User: The target is a DUF86 domain-containing protein from an unclassified Rhizobium, possibly just one domain of it.

Target sequence: MSASKAPLLRLRHIRDELDWILPTFHDVSFESFAADIVQIRAAERGLLIISEAAKALPIDMLDSYPQIEWHAVRSIGNLLRHEYERVEPRTLWRTVTVSLPRLSVVIDKMLADQAG

Starting nanobody: EVQLVESGGGLVQPGGSLRLSCAASGSYFENAIKAWYRQAPGKGRELVAGILEDGEIVYADSVKGRFTISRDNAKNTLYLQMNSLRPEDTAVYYCAFFDLAYGGRPGRAYWGQGTLVTVSS

Predicted complex (target, then binder):
């Protein structure tokens, strides 16, 4: 992979995951989510992919978008991979229903900035 | 643009049976999490049954022993056999597939249009 295109590729990976996650979890109540092992598994995998891609983004790029708590985004994949029993369904649910919509707006801005 | 096609819904008396089918397309069927959901009037959508990525089968407590999820990989078709139907099973039933990301390929979720099951005497 070309070093000059690596951040763009990671941003596209994040965009691709958001494209299916956001509609999937739109208006899903916590009670419905917590009772649905299929949605929990899907959320966990989507978040793992987003977290891995975010870890591969240059820190100085992330510093230009401080409205996102990038430490949290980059860290959640570690929890999901190694200690996933400690990621409570409510945390997963808030992440996919509240935090990811906010991230989506910023990812679109980052993609646009990279194209210019 | 590829649309999941559900069939087999209808009106049935309590104690009756129906078999729902969901014809999927594309290469995602074998590896996806496969699920049936239902939504009764005024309620949220709920998981009825699923086949997880490792083949584990799960059921909602309310349908255990009455419903059976199955698949035919050669036909890319997911099934739900519903026996001993009750009025509270009345809902629109949806099939869904969660094709999780692997090897650089992005994840996707596929939802059907829904098929109405009405259980009424």

How does this design sit on the target?

Expert: Numbering runs sequentially along each chain, without an antibody scheme. The binder's Ile33, Ala35, Leu47 and Phe98 gather around target Val38. Binder Tyr37 hydrogen-bonds to target Asp36, the backbone of binder Arg45 bonds to target Ser32, and CDR2 residue Glu53 forms a salt bridge with target Arg41. In CDR3, Leu100 rests against target Ala42 and Arg45, while the backbones of Ala101 and Gly107 bond to target Arg45 and Glu17, respectively. All structures and binding effects here, however believable, are computed rather than measured.

User: What happens with A35W and L100Y in the binder?

Expert: This candidate is predicted to weaken binding drastically. Ala35 in CDR1 originally touches target Val38, and Leu100 meets target Ala42 and Arg45. With aromatic rings at both positions, no reliable pose emerges. Crowding is plausible, but neither substitution can be blamed individually.

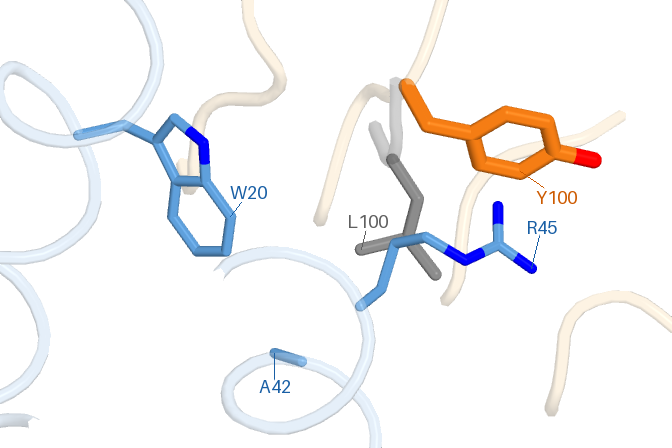
L100Y laid onto the starting pose near target Trp20, Ala42 and Arg45, with the old side chain gray, the new one orange and target residues blue. Each close-up shows one of several predicted models, with close polar atoms joined by dashes; the text goes by what most predictions agree on, which may be fewer bonds.

User: And A101G?

Expert: Predicted binding is essentially unchanged. Ala101 bonds to target Arg45 and leans on Ile49, whereas glycine only grazes them. The backbone of binder Leu100 takes over the bond, and binder Glu56 gains a salt bridge to target Arg41. The methyl group seems dispensable, and the starting sequence remains the working design.

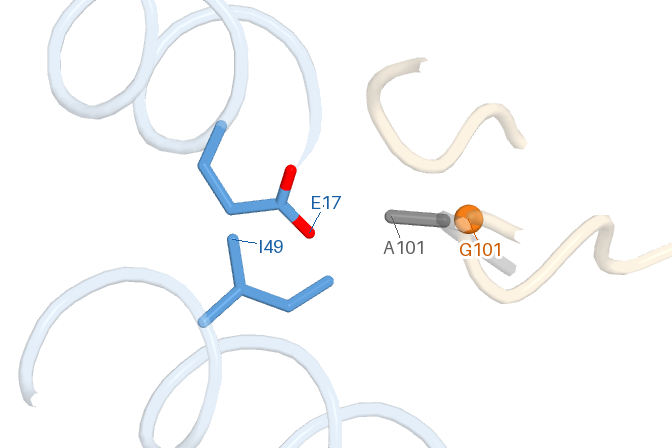
A101G beside target Glu17 and Ile49.

User: What about L100I?

Expert: It makes no appreciable difference to predicted binding, so it is not kept. Isoleucine still meets target Arg45 but loses Ala42, and binder Ala101 loses its backbone bond. New contacts from binder Ile33, Leu52 and Glu56 to target Arg41 may compensate.

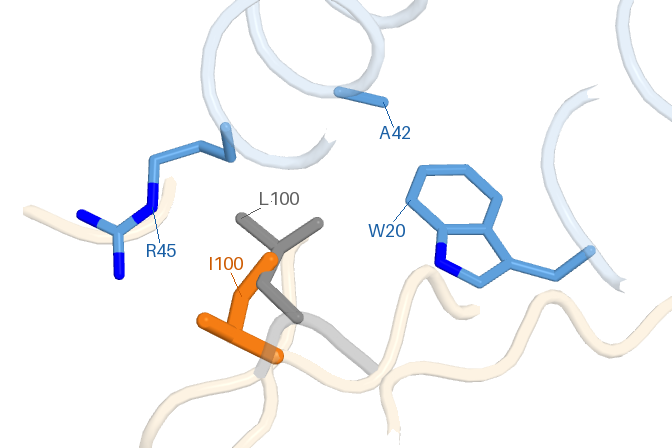
L100I with target Trp20, Ala42 and Arg45.

User: Suppose A101G is combined with Y102R?

Expert: The pair is predicted to strengthen binding and becomes the working design. Gly101 keeps the backbone bond to target Arg45, which Arg102 merely brushes, as tyrosine does, along with Ile49. Binder Gly107 adds a backbone bond to target Trp20. Since A101G alone is neutral, the arginine appears to matter, alone or together with the glycine.

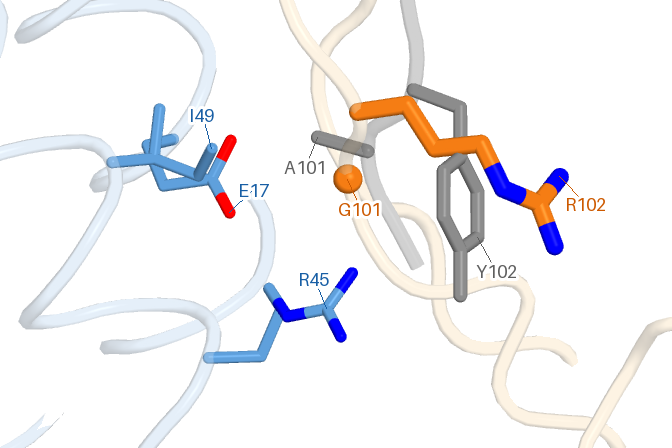
A101G and Y102R near target Glu17, Arg45 and Ile49.

User: How do I33H and F98D fare?

Expert: They are predicted to weaken binding severely. Ile33 and Phe98 both cover target Val38, and with their replacements the nanobody has no dependable placement. Polar or charged groups probably suit this hydrophobic spot poorly, though their separate effects are unknown.

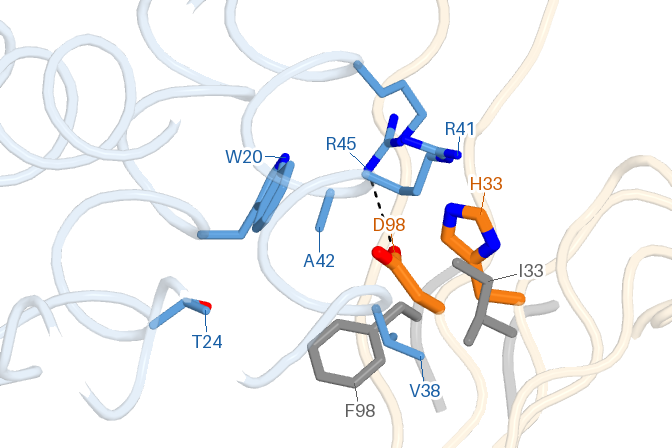
I33H and F98D among target Trp20, Thr24, Val38, Arg41, Ala42 and Arg45.

User: What does G107P do?

Expert: Proline is predicted to weaken binding sharply. It lies against target Glu17 and Trp20 but loses glycine's backbone bonds to them, and its ring restricts the loop and leaves no amide hydrogen to donate. Binder Glu53 also loses its salt bridge, and Leu100 slips off target Ala42.

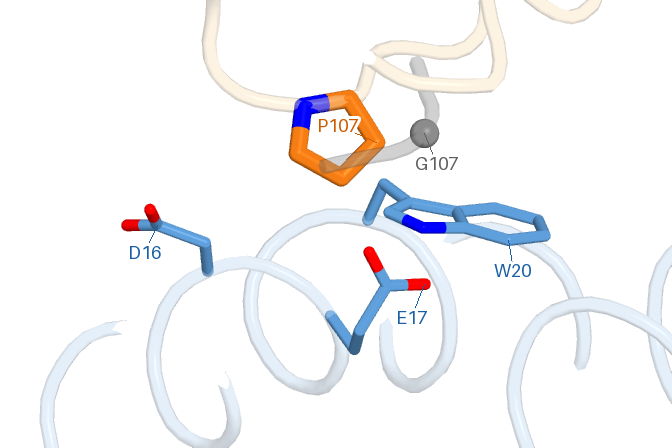
G107P beside target Asp16, Glu17 and Trp20.

User: And G107E, at the same position?

Expert: This too is predicted to weaken binding greatly. Glycine's bonds disappear, and glutamate finds no lasting partner. Repulsion from target Glu17 may contribute, but the proline result suggests a broader need for glycine's small size or backbone freedom.

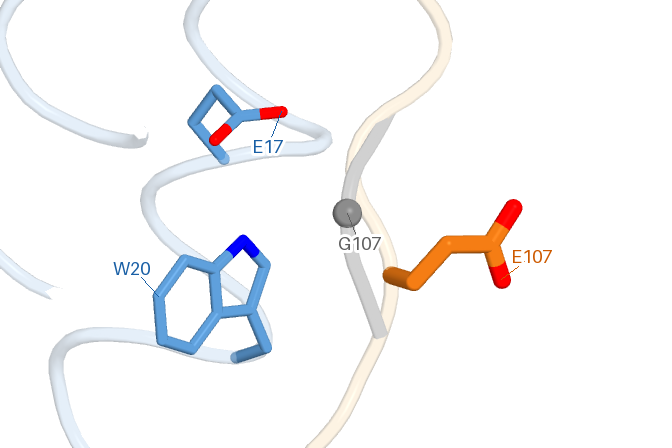
G107E with target Glu17 and Trp20.

User: What about G101V?

Expert: Valine is predicted to weaken binding. The backbone bond to target Arg45 goes, and position 101 drifts out of contact, although binder Phe98 regains target Ala42. Alanine and glycine both fit here, so a branched side chain may be too bulky.

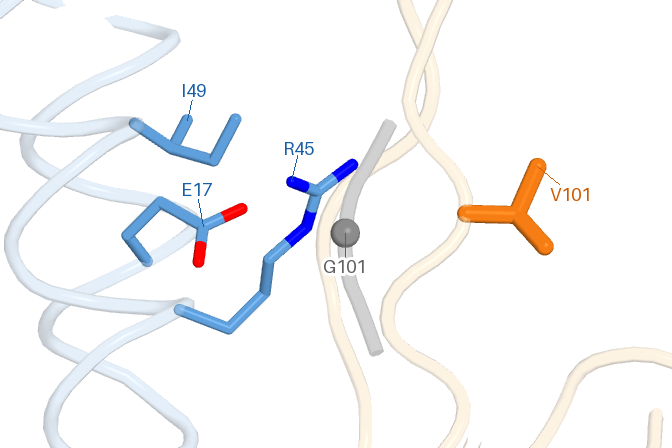
G101V near target Glu17, Arg45 and Ile49.

User: How does E30I in CDR1 turn out?

Expert: It is predicted to strengthen binding and joins the working design. Neither glutamate nor isoleucine makes sustained contact with the target. Elsewhere, binder Glu53 switches its salt bridge from target Arg41 to Arg45, and binder Gly107 loses its bond to target Trp20. The contacts do not clearly explain the gain.

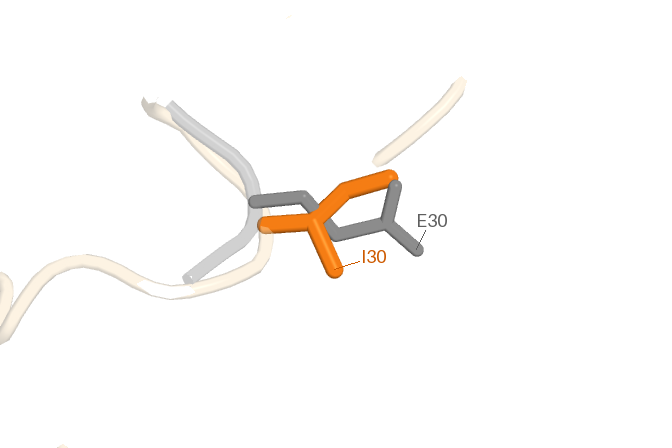
E30I, with no target residue close enough to draw.

User: What if R102Y restores the original tyrosine?

Expert: The reversal is predicted to weaken binding, so arginine stays. Tyrosine skims target Arg45 and loses the faint touch on Ile49, while binder Gly107 recovers its bond to target Trp20. This isolates a benefit from Arg102, though such light contacts do not reveal why.

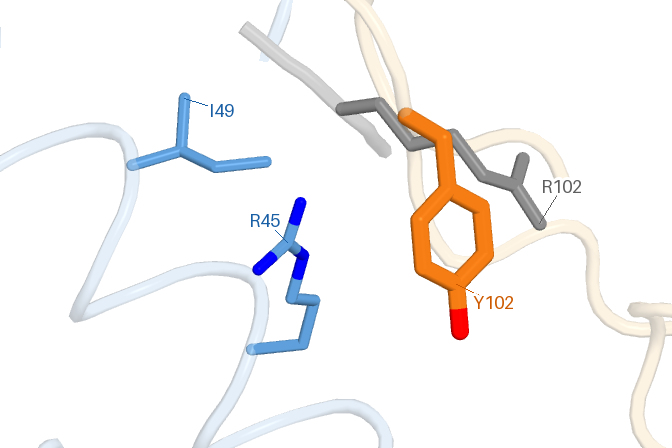
R102Y beside target Arg45 and Ile49.

User: And L100F with R102Q?

Expert: Together they are predicted to weaken binding. Phenylalanine keeps leucine's contacts and adds target Trp20, while glutamine, like arginine, only grazes target Arg45 and Ile49. Binder Gly101 loses its backbone bond, despite extra packing around target Val38 and Arg41. Either the larger ring or the missing arginine could be responsible.

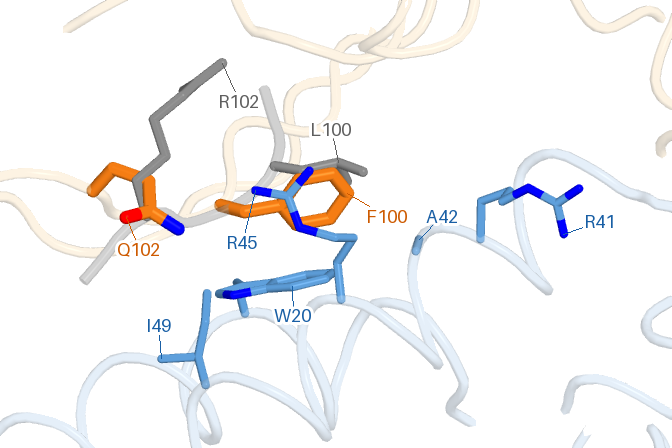
L100F and R102Q with target Trp20, Arg41, Ala42, Arg45 and Ile49.

User: What does F29S change?

Expert: Predicted binding stays about level, and the substitution is not carried forward. Neither side chain at this CDR1 position engages the target consistently. Binder Leu100 picks up contact with target Trp20, without evident benefit.

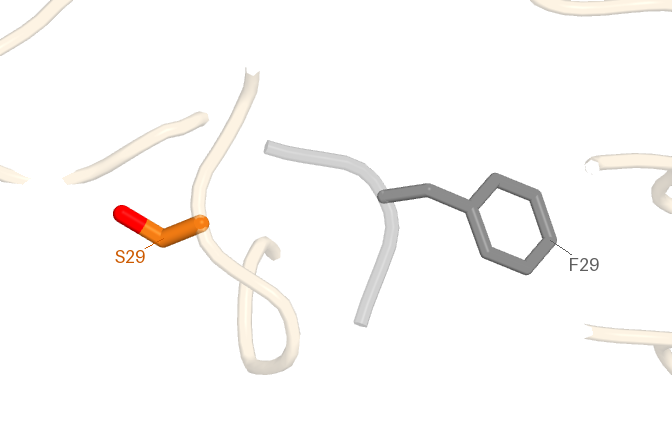
F29S, with the old binder laid onto the new pose and no target residue close enough to draw.

User: What about A109S in CDR3?

Expert: This candidate is predicted to strengthen binding and becomes the working design. Alanine lies only loosely near target Trp20 and Thr24, whereas serine hydrogen-bonds to Trp20. Binder Leu100 also settles against that tryptophan. A hydroxyl adds little bulk and plausibly suits the indole's polar edge.

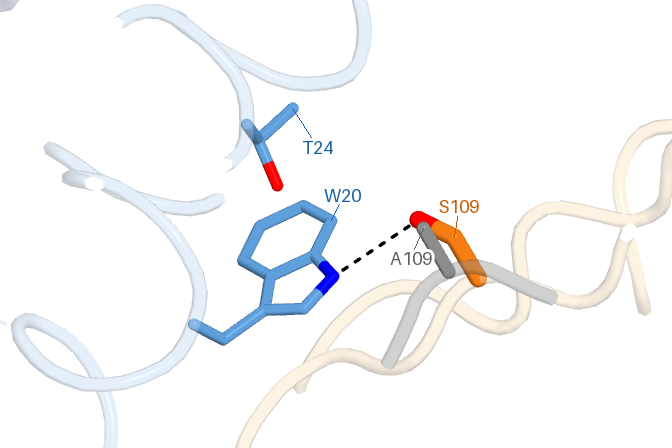
A109S beside target Trp20 and Thr24.

User: How does L100Q compare?

Expert: Glutamine is predicted to weaken binding dramatically. Leucine nestles among target Trp20, Ala42 and Arg45, and this substitution alone leaves no trustworthy pose. Given that isoleucine is tolerated, the site probably needs a hydrophobic side chain against the ring, the methyl group and arginine's aliphatic stem.

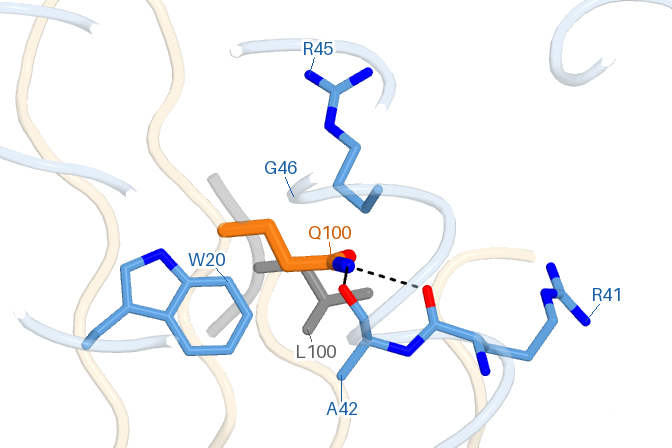
L100Q among target Trp20, Arg41, Ala42, Arg45 and Gly46.

User: And L52M in CDR2?

Expert: Binding is predicted to stay much the same, so leucine remains. It touches target Ile37, and the longer methionine also reaches Val38 and Arg41. However, binder Ser109 loses its bond to target Trp20, which may offset the wider contact.

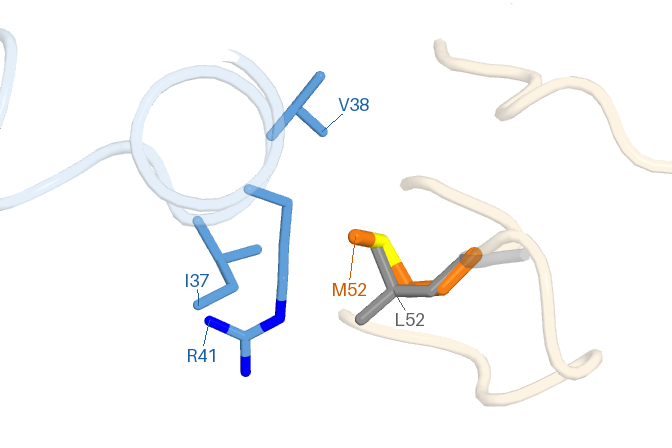
L52M with target Ile37, Val38 and Arg41.

User: What happens with G101E and R108T?

Expert: They are predicted to weaken binding heavily. Glu101 loses glycine's backbone bond to target Arg45 and forms no salt bridge with it, though binder Leu100 picks up a backbone bond there. Thr108, like the arginine, only brushes target Trp20, and binder Ser109 loses its hydrogen bond. Bulk at position 101 would fit the valine result, but R108T may contribute too.

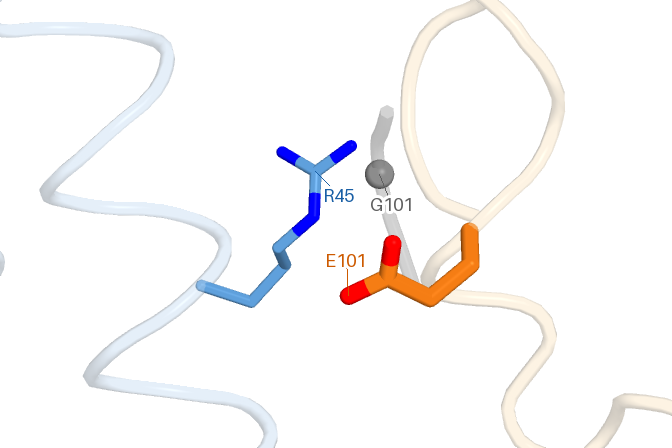
G101E near target Arg45, with the old binder laid onto the new pose.

User: What about I33T with G104K?

Expert: The pair leaves predicted binding roughly where it is and is not adopted. Threonine, branched like isoleucine, maintains contact with target Val38. In CDR3, lysine only skims target His13, as glycine does. Binder Leu52 loses contact with target Ile37, at no apparent net cost.

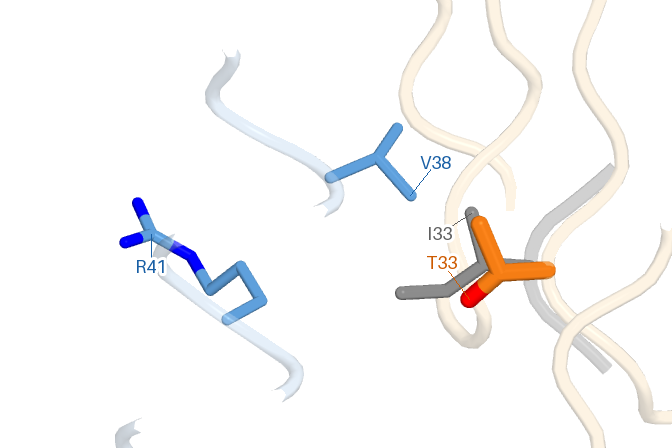
I33T beside target Val38 and Arg41.

User: Which design comes out best overall?

Expert: The working design carrying E30I, A101G, Y102R and A109S. Together these are predicted to strengthen binding greatly over the start, with a confidently modelled interface.

Final sequence: EVQLVESGGGLVQPGGSLRLSCAASGSYFINAIKAWYRQAPGKGRELVAGILEDGEIVYADSVKGRFTISRDNAKNTLYLQMNSLRPEDTAVYYCAFFDLGRGGRPGRSYWGQGTLVTVSS

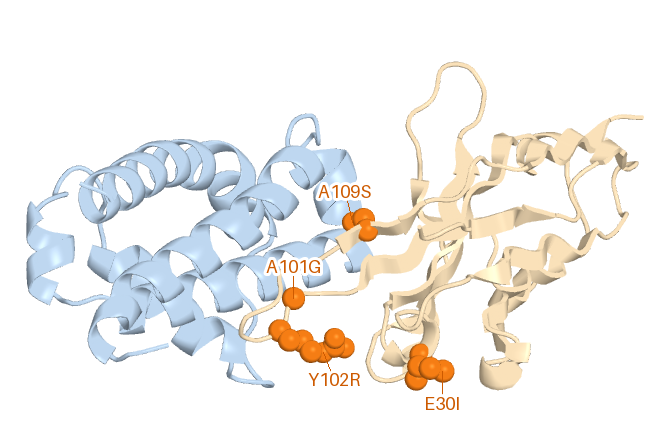
The final complex, with the target pale blue, the binder pale orange and side chains that differ from the start as orange spheres.

User: What does this target want from a binder?

Expert: The predictions favor hydrophobic cover for target Val38 from binder Ile33, Leu47 and Phe98, and for target Ile37 from binder Leu52 and Val58. On the polar side, binder Tyr37 bonds to target Asp36, and binder Glu53 pairs with target Arg45.

Along the target's helices, they favor an aliphatic residue at binder position 100 against target Trp20, Ala42 and Arg45. Small residues at binder positions 101 and 107, especially glycine at 107, allow backbone bonds to target Arg45 and Glu17, and serine at 109 offers a hydrogen bond to target Trp20. Binder Arg102 and Ile30 are also preferred, for reasons the contacts leave open.

The predictions argue against glutamine at binder position 100, branching at 101, and proline or glutamate at 107. Paired aromatics at 35 and 100, or histidine and aspartate together at 33 and 98, are also best avoided. Extra contacts alone do not reliably improve predicted binding, particularly when a hydrogen bond is lost in exchange.